Side-chain edits in a nanobody designed against a PaaD-like protein

The starting design was a 123-residue nanobody, modelled with all three of its binding loops (CDR1, CDR2 and CDR3) against a PaaD-like protein (DUF59) from Acidobacteriaceae, which is involved in Fe-S cluster assembly. All structures and binding outcomes described here were computed rather than measured.

Target sequence: MPLTEAEIRDALRDVYDPELPVNIVDLGLVYKVDLAADPDAPGLVPKQKVIIDLTLTTPGCPSHAQITEQIRNRLAGLQEVSTTEVNLVWEPKWSPARISLEAQQKLGIA

Starting nanobody: AVQLQASGGGFVQPGGSLRLSCAASGFTSSIYAMGWFRQAPGKEREFVSAILIGSGLTYYADSVKGRFTISRDNSKNTVYLQMNSLRAEDTATYYCAASEYLGLRNIESYDYWGQGTQVTVSS

A model of the two together, with the target as the first chain:
Amino acid sequence: MPLTEAEIRDALRDVYDPELPVNIVDLGLVYKVDLAADPDAPGLVPKQKVIIDLTLTTPGCPSHAQITEQIRNRLAGLQEVSTTEVNLVWEPKWSPARISLEAQQKLGIA
Amino acid sequence: AVQLQASGGGFVQPGGSLRLSCAASGFTSSIYAMGWFRQAPGKEREFVSAILIGSGLTYYADSVKGRFTISRDNSKNTVYLQMNSLRAEDTATYYCAASEYLGLRNIESYDYWGQGTQVTVSS
């Protein structure tokens, strides 16, 4: 069974910002999830490559490597995933408006 | 626009304490974080402490952890920095800053800056 974008986003809700008590999906940091079949990957289960476009709350944020490693580790636990590529993107610019309503309430914004 | 007024600096002996205040005025509804930075003569401005306005979560530079406490009065649009166990290396101009982002430790994410208040720690 191939994975869906929604299933990848659900898995990424286990990945948290190192300074904020909110996962990266609810922070609005995951701009894009692409899935591509990987028919040459070893094993009996059909595999997919996952490509993530990730942004950060500020351009100078030092936590980029930590978040990227957590993404790779979380998705590597899915038997249908062969590789995970994480691209840092800066457009469109992130703002607090991208945070989910529930997370805004937790942060005292909404 | 947001205006920030820092106050509370002064002269103190090593081991002493000071409390800085930063009052925000103007269109403050878009401010999500406030913080303190400091600059000694000949050095770059460096992060000291920050607080998320809504949740009250606090952050500190390693050099001040356990000695400085940032706090906020939700009713007065004011943040405070209680500085205890002051050392000569804490001597600097202290600047209050505010961010329309979650700008925690990153100086580039702070949009508004106060004039600064001088803290001098000397025997």

Residues are numbered sequentially along each chain, not by an antibody scheme. In CDR1, Tyr32 lay against target Pro96 and Ile109, while CDR2 reached target Leu107, Pro21 and Glu19. CDR3 rested on target Leu20 and the stretch from Trp94 to Pro96, hydrogen-bonded to Thr58, and used its Arg105 to form a salt bridge with target Glu19. Each trial made one edit to the best design so far.

Trial 1 made Tyr101→Leu in CDR3, where the tyrosine had rested on target Ser95 and Pro96. There was reason to expect stronger binding, and the edit was kept. The leucine lay against target Thr58 and Trp94 instead, suggesting that a side chain smaller than tyrosine settled more easily beside these two loop residues.

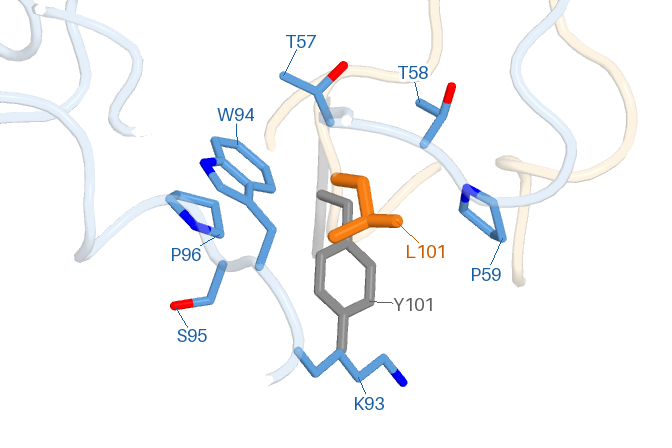
Binder Tyr101→Leu, with the old side chain gray, the new one orange, and target residues, including Thr58, Trp94 and Pro96, blue. Dashes in these pictures mark polar contacts in a single prediction; the text goes by what most predictions agree on, which may be fewer bonds.

Trial 2 made Ser55→Ala in CDR2. The serine had touched target Leu107 and shared a backbone-to-backbone hydrogen bond with it. The edit was predicted to favor binding and was carried forward. Alanine kept both interactions, so the contacts did not explain the gain, though losing a polar hydroxyl may have helped beside a nonpolar leucine.

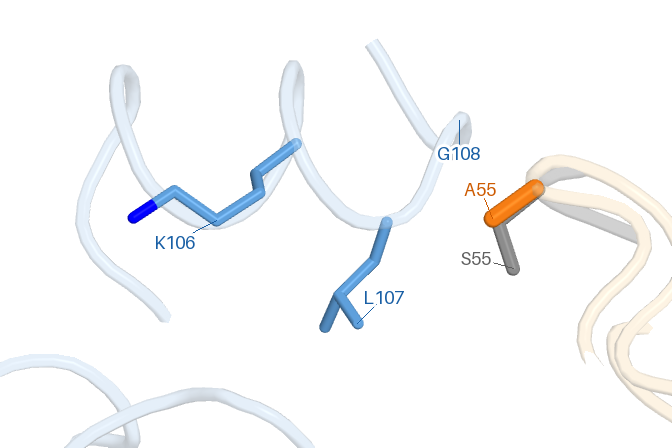
Binder Ser55→Ala beside target Lys106, Leu107 and Gly108.

Trial 3 made Leu52→Phe at another CDR2 position touching target Leu107. The variant was computed to reduce affinity and was dropped. Phenylalanine still met Leu107 and also reached target Ile109. An added contact need not mean a better fit, and the rigid ring may have crowded this patch.

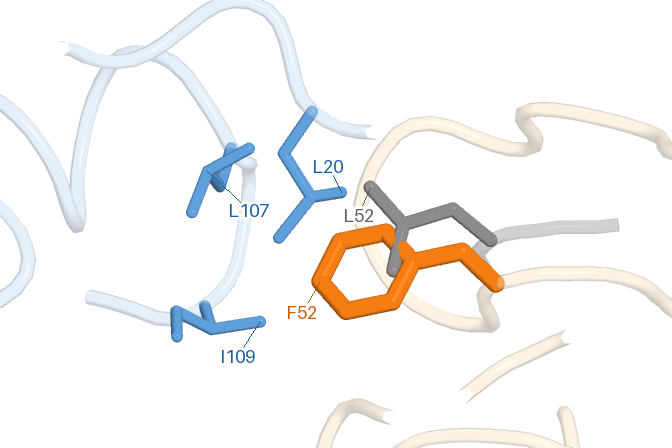
Binder Leu52→Phe with target Leu20, Leu107 and Ile109.

Trial 4 made Glu100→Asp, shortening a CDR3 side chain that only grazed target Pro96. In the prediction, the nanobody bound about as tightly as before, so Glu100 stayed. Aspartate had the same charge and the same marginal contact, which probably left the target little difference to sense.

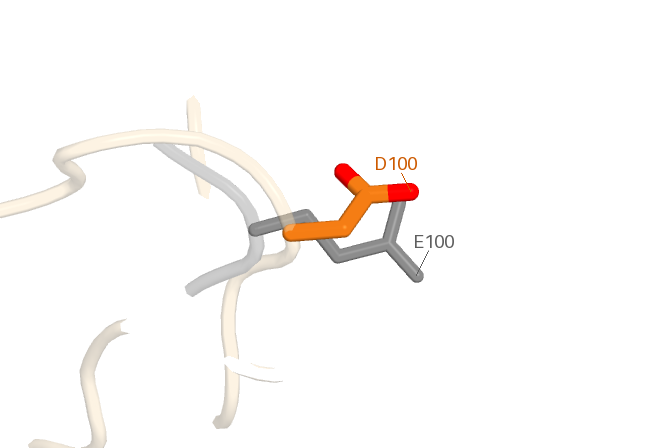
Binder Glu100→Asp, with no target residue near enough to be drawn.

Trial 5 made Leu102→Trp in CDR3, where the leucine had nestled against target Leu20 and Trp94. There was reason to expect much weaker binding, and the edit was discarded. The variant could not be placed reliably on the target, so its contacts were unknown. Tryptophan's double ring may have been too large for a space that suited leucine.

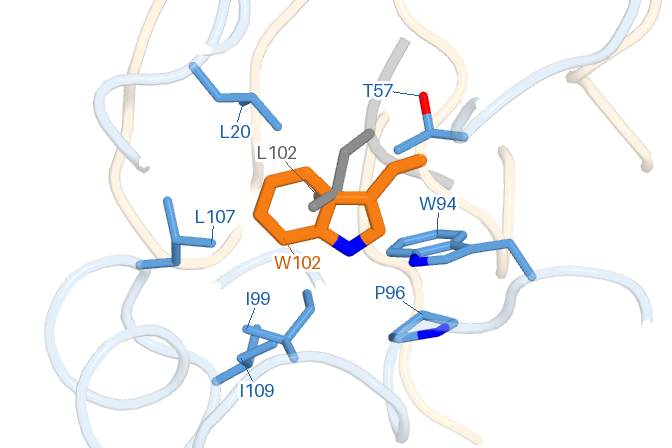
Binder Leu102→Trp among target residues including Leu20, Trp94 and Ile99.

Trial 6 made Asn106→Ser, replacing a CDR3 residue that hydrogen-bonded to target Thr58. The modelled influence on binding was roughly neutral, and Asn106 stayed. Serine only brushed Thr58, while binder Leu104 gained a backbone hydrogen bond to target Glu19. Either one bond offset the other, or the original was worth little, as is common where water competes for the same partners.

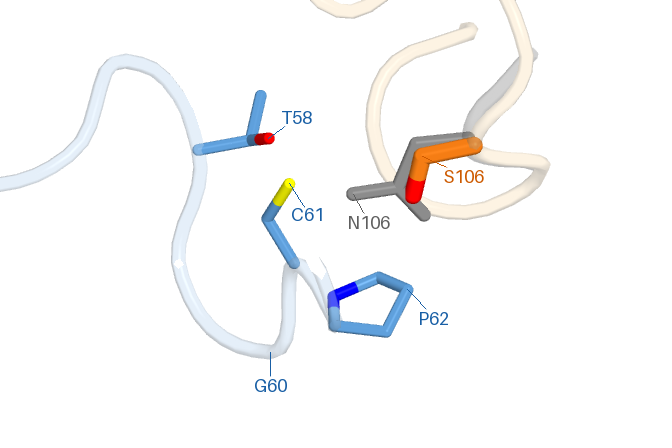
Binder Asn106→Ser near target Thr58, Gly60, Cys61 and Pro62.

Trial 7 made Gly103→Ser in CDR3, where the glycine had faint contact with target Glu19 and Thr57. This was a predicted loss of affinity and was not kept. Serine added a light touch on target Thr58, but binder Leu102 lost its contact with target Trp94. Even a small side chain may have displaced the loop, or disfavored a backbone shape that glycine adopts easily.

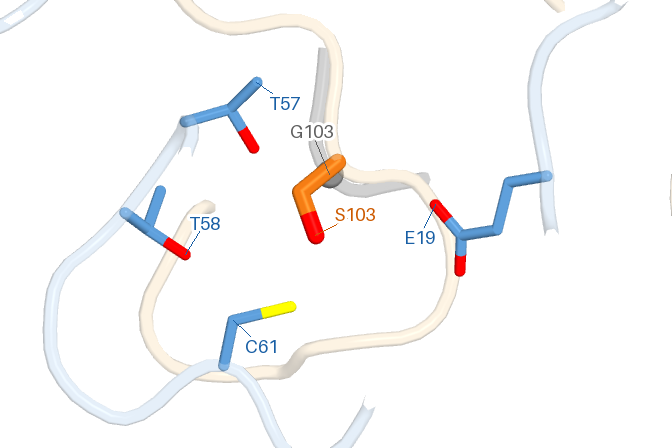
Binder Gly103→Ser with target Glu19, Thr57, Thr58 and Cys61.

Trial 8 made Gly54→Pro in CDR2, at a glycine that skimmed target Leu107 and Gly108. The nanobody was predicted to bind far less tightly, and Gly54 stayed. No dependable arrangement of the complex emerged. Proline restricts the backbone, so it may have distorted the turn that let neighboring binder Ala55 hydrogen-bond to target Leu107.

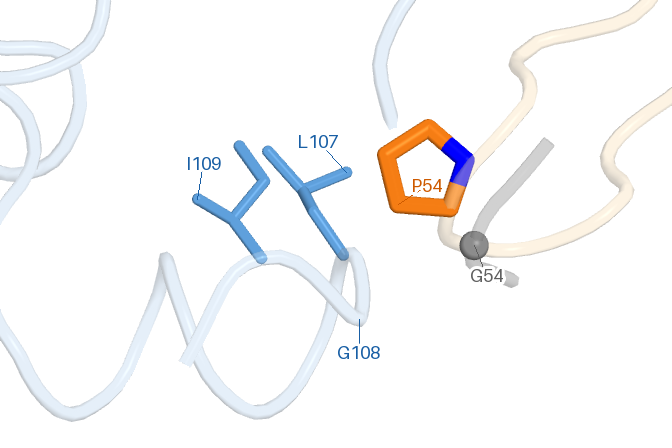
Binder Gly54→Pro beside target Leu107, Gly108 and Ile109.

Trial 9 made Leu57→Val in CDR2, where the leucine had leaned on target Pro21. Much weaker binding was to be expected, and the edit was set aside. The nanobody's position was too uncertain for contacts to be read. Valine is shorter and branches closer to the backbone, so it plausibly fell short of the proline ring.

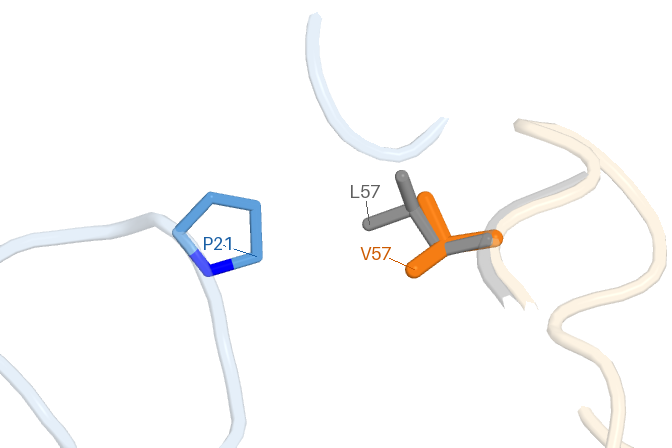
Binder Leu57→Val and target Pro21.

Trial 10 made Leu52→Tyr, again replacing the leucine that lay against target Leu107. The edit was computed to disfavor binding strongly and was dropped. The complex could not be modelled with confidence. Taken with phenylalanine, this suggested that aromatic bulk fitted poorly here, and tyrosine's hydroxyl may have added the cost of burying a polar group.

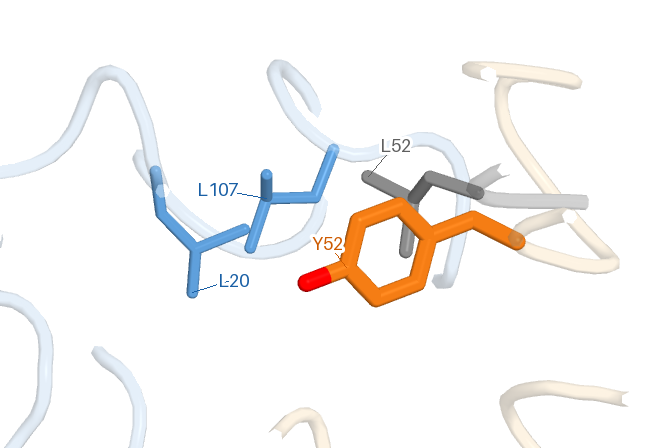
Binder Leu52→Tyr with target Leu20 and Leu107.

Trial 11 made Gly103→Glu at the glycine lying just within reach of target Glu19 and Thr57. The variant had lower predicted affinity and was not kept. Glutamate hydrogen-bonded to Thr57 and met target Thr58 and Cys61, but it brought its negative charge close to that of Glu19. Binder Leu101 and Leu102 also both lost contact with target Trp94. Repulsion may have contributed, although uncharged serine had also done worse, which pointed to a shared problem of space or loop shape.

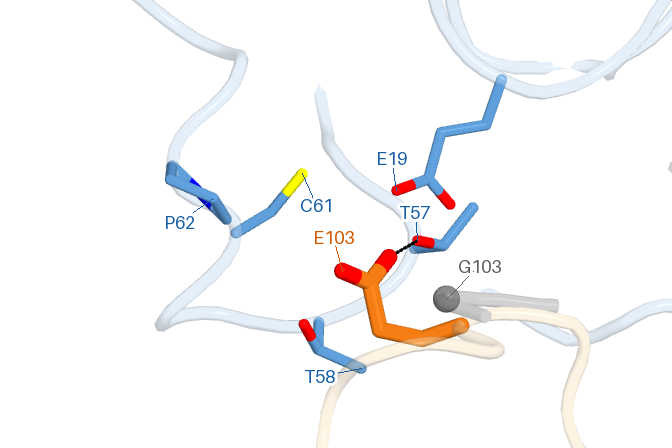
Binder Gly103→Glu among target residues including Glu19, Thr57 and Cys61.

Trial 12 made Ala33→Val in CDR1, at a residue with no consistent contact with the target. The modelled nanobody bound more tightly, and Val33 joined Leu101 and Ala55 in the best design so far. Valine made no lasting contact either, so the interface offered no direct explanation. It may have filled space within the nanobody and steadied the loops.

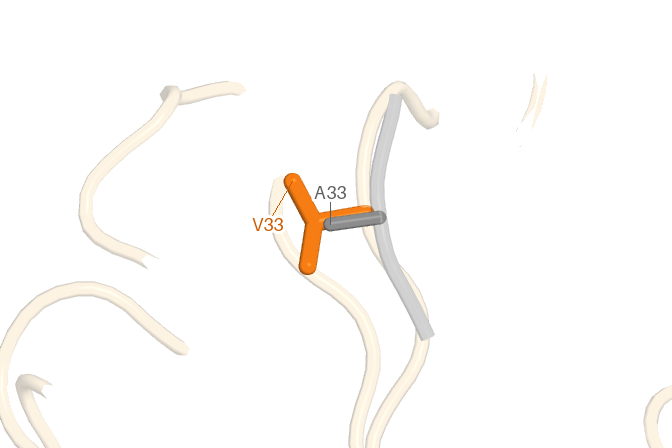
Binder Ala33→Val, with no target residue close enough to appear.

Trial 13 repeated Glu100→Asp with Val33 now present and the glutamate still at the fringe of target Pro96. There was reason to expect binding neither much stronger nor much weaker, and Glu100 again stayed. Aspartate remained at that fringe, while binder Leu101 lost contact with target Trp94 and binder Ser109 with target Thr58. Apparently neither contact was indispensable in this design.

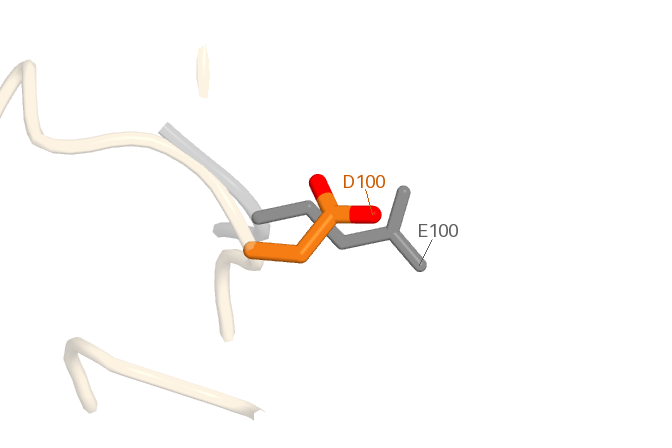
Binder Glu100→Asp, with no target residue within drawing range.

Trial 14 made Gly103→Tyr, at a glycine that now lightly touched target Thr57 and Thr58. In the model the edit heavily disfavored binding, and it was discarded. The ring pressed on target Thr57 and Cys61, binder Leu104 gained a backbone hydrogen bond to target Glu19, and binder Ser109 lost its contact with Thr58. Small, charged and aromatic replacements had all fared worse than glycine, the largest worst of all, consistent with a shortage of room.

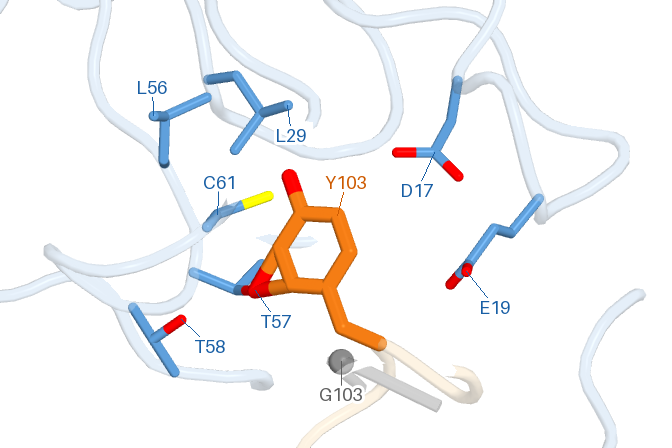
Binder Gly103→Tyr among target residues including Glu19, Thr57, Thr58 and Cys61.

Trial 15 made Ser109→Gly in CDR3, removing a side chain from a residue that sat against target Thr58. The change enhanced computed affinity and was carried forward. Glycine hardly reached Thr58, but binder Leu104 gained a contact with target Leu20. A freer backbone may have let the loop trade a modest contact for a more useful one between two nonpolar side chains.

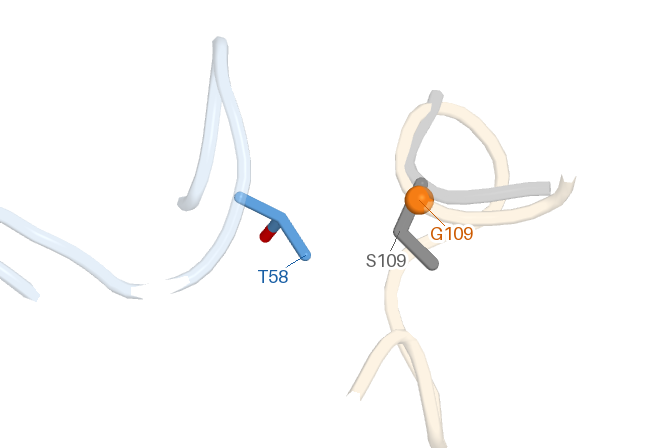
Binder Ser109→Gly beside target Thr58.

Trial 16 made Leu101→Thr, where the leucine had spanned target Thr58 and Trp94. The nanobody was expected to bind about as tightly, and Leu101 stayed. Threonine kept only the Trp94 contact. Since it matched leucine, the earlier gain over tyrosine probably owed more to shedding the ring or approaching Trp94 than to touching Thr58.

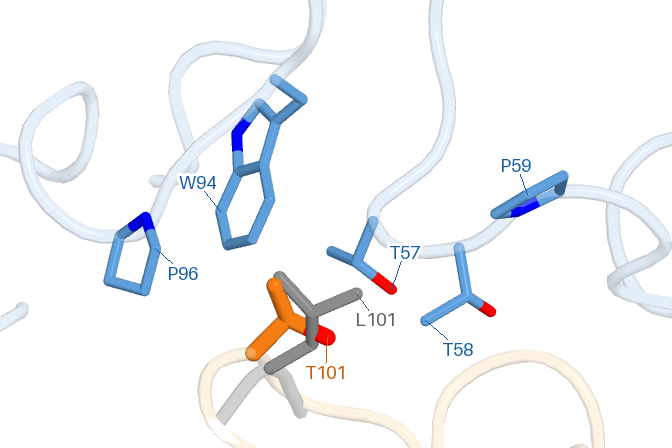
Binder Leu101→Thr near target residues including Thr58, Trp94 and Pro96.

Trial 17 repeated Leu57→Val, now alongside Val33 and Gly109, with the leucine still resting on target Pro21. The prediction gave reason to expect weaker binding, and the edit was dropped. The setback was smaller than before, and this time the model showed valine making no sustained contact with the target. That supported the idea that reaching Pro21 took leucine's extra length.

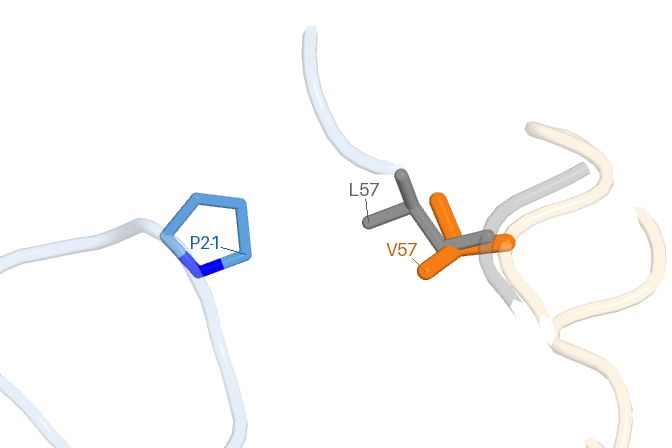
Binder Leu57→Val shown with target Pro21.

Trial 18 made Asn106→Val. By now the asparagine hydrogen-bonded both to target Thr58 and to the backbone of target Pro59. The edit had an essentially neutral influence on predicted binding and was not adopted. Valine lay against target Thr58 and Cys61, while binder Leu101 lost its contact with Thr58. Nonpolar contact may have replaced the hydrogen bonds, but serine's similar result suggested that this position was simply tolerant.

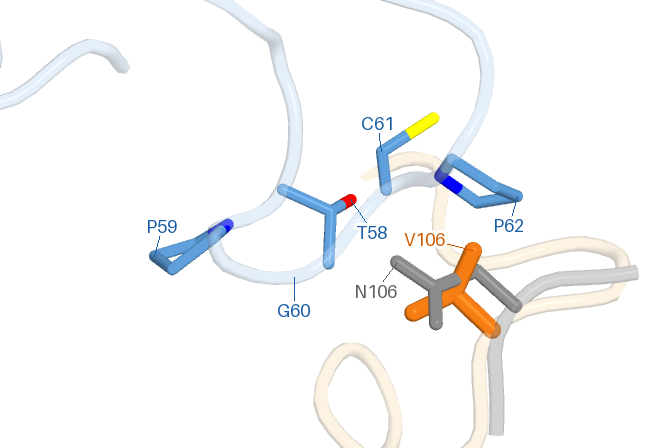
Binder Asn106→Val along the target stretch from Thr58 to Pro62.

Trial 19 repeated Leu52→Phe on the best design so far, whose leucine still met target Leu107. The change reduced modelled affinity and was not kept. Phenylalanine again touched target Leu107 and Ile109, and binder Leu102 gained a contact with target Thr57. These added contacts did not explain the loss, but its recurrence strengthened the inference that a ring suited this position poorly.

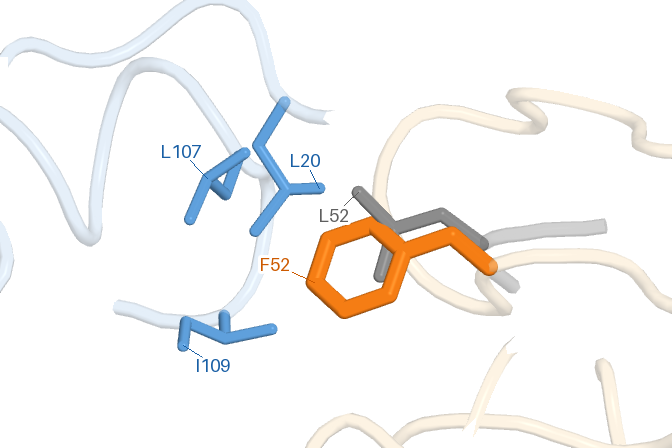
Binder Leu52→Phe beside target Leu20, Leu107 and Ile109.

The best design overall was the one from trial 15, carrying Ala33→Val, Ser55→Ala, Tyr101→Leu and Ser109→Gly. It was predicted to be a far better binder than the starting design, although confidence in its modelled interface was only moderate.

Final nanobody: AVQLQASGGGFVQPGGSLRLSCAASGFTSSIYVMGWFRQAPGKEREFVSAILIGAGLTYYADSVKGRFTISRDNSKNTVYLQMNSLRAEDTATYYCAASELLGLRNIEGYDYWGQGTQVTVSS

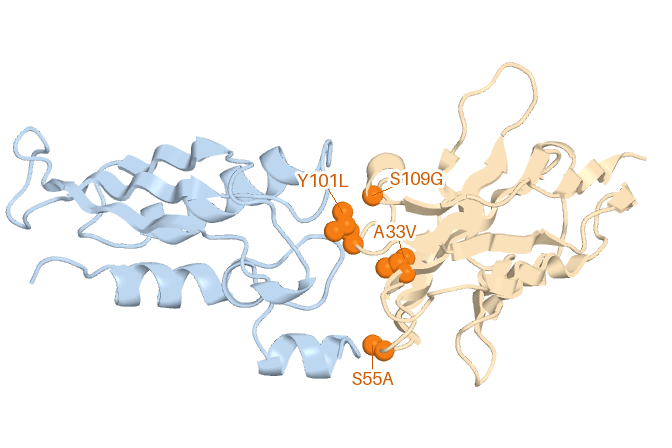
The whole final complex, with the target pale blue, the binder pale orange, and the side chains that differ from the start as orange spheres.

Taken together, the predictions favored a binder that met this target's nonpolar patches mainly with medium-sized aliphatic side chains. Binder Leu52 lay on target Leu107, Leu57 on Pro21, Leu101 on Thr58 and Trp94, Leu102 on Leu20 and Trp94, and Leu104 on Glu19 and Leu20. Binder Ala55 supplied a small nonpolar group and a backbone hydrogen bond at target Leu107. Binder Tyr32 covered target Pro96 and Ile109, while binder Tyr59 and Arg105 held target Glu19 through a hydrogen bond to its backbone and a salt bridge. Those three binder residues and Leu104 were never edited, so their importance was inferred from contacts alone.

The predictions also favored valine at binder position 33 and glycine at 54, 103 and 109, probably for their effects on loop shape. They tolerated aspartate at 100, threonine at 101, and serine or valine at 106. They argued against aromatic rings at 52, 101 and 102, shortening Leu57 to valine, proline at 54, and every side chain tried at 103, even when it added contacts with the target.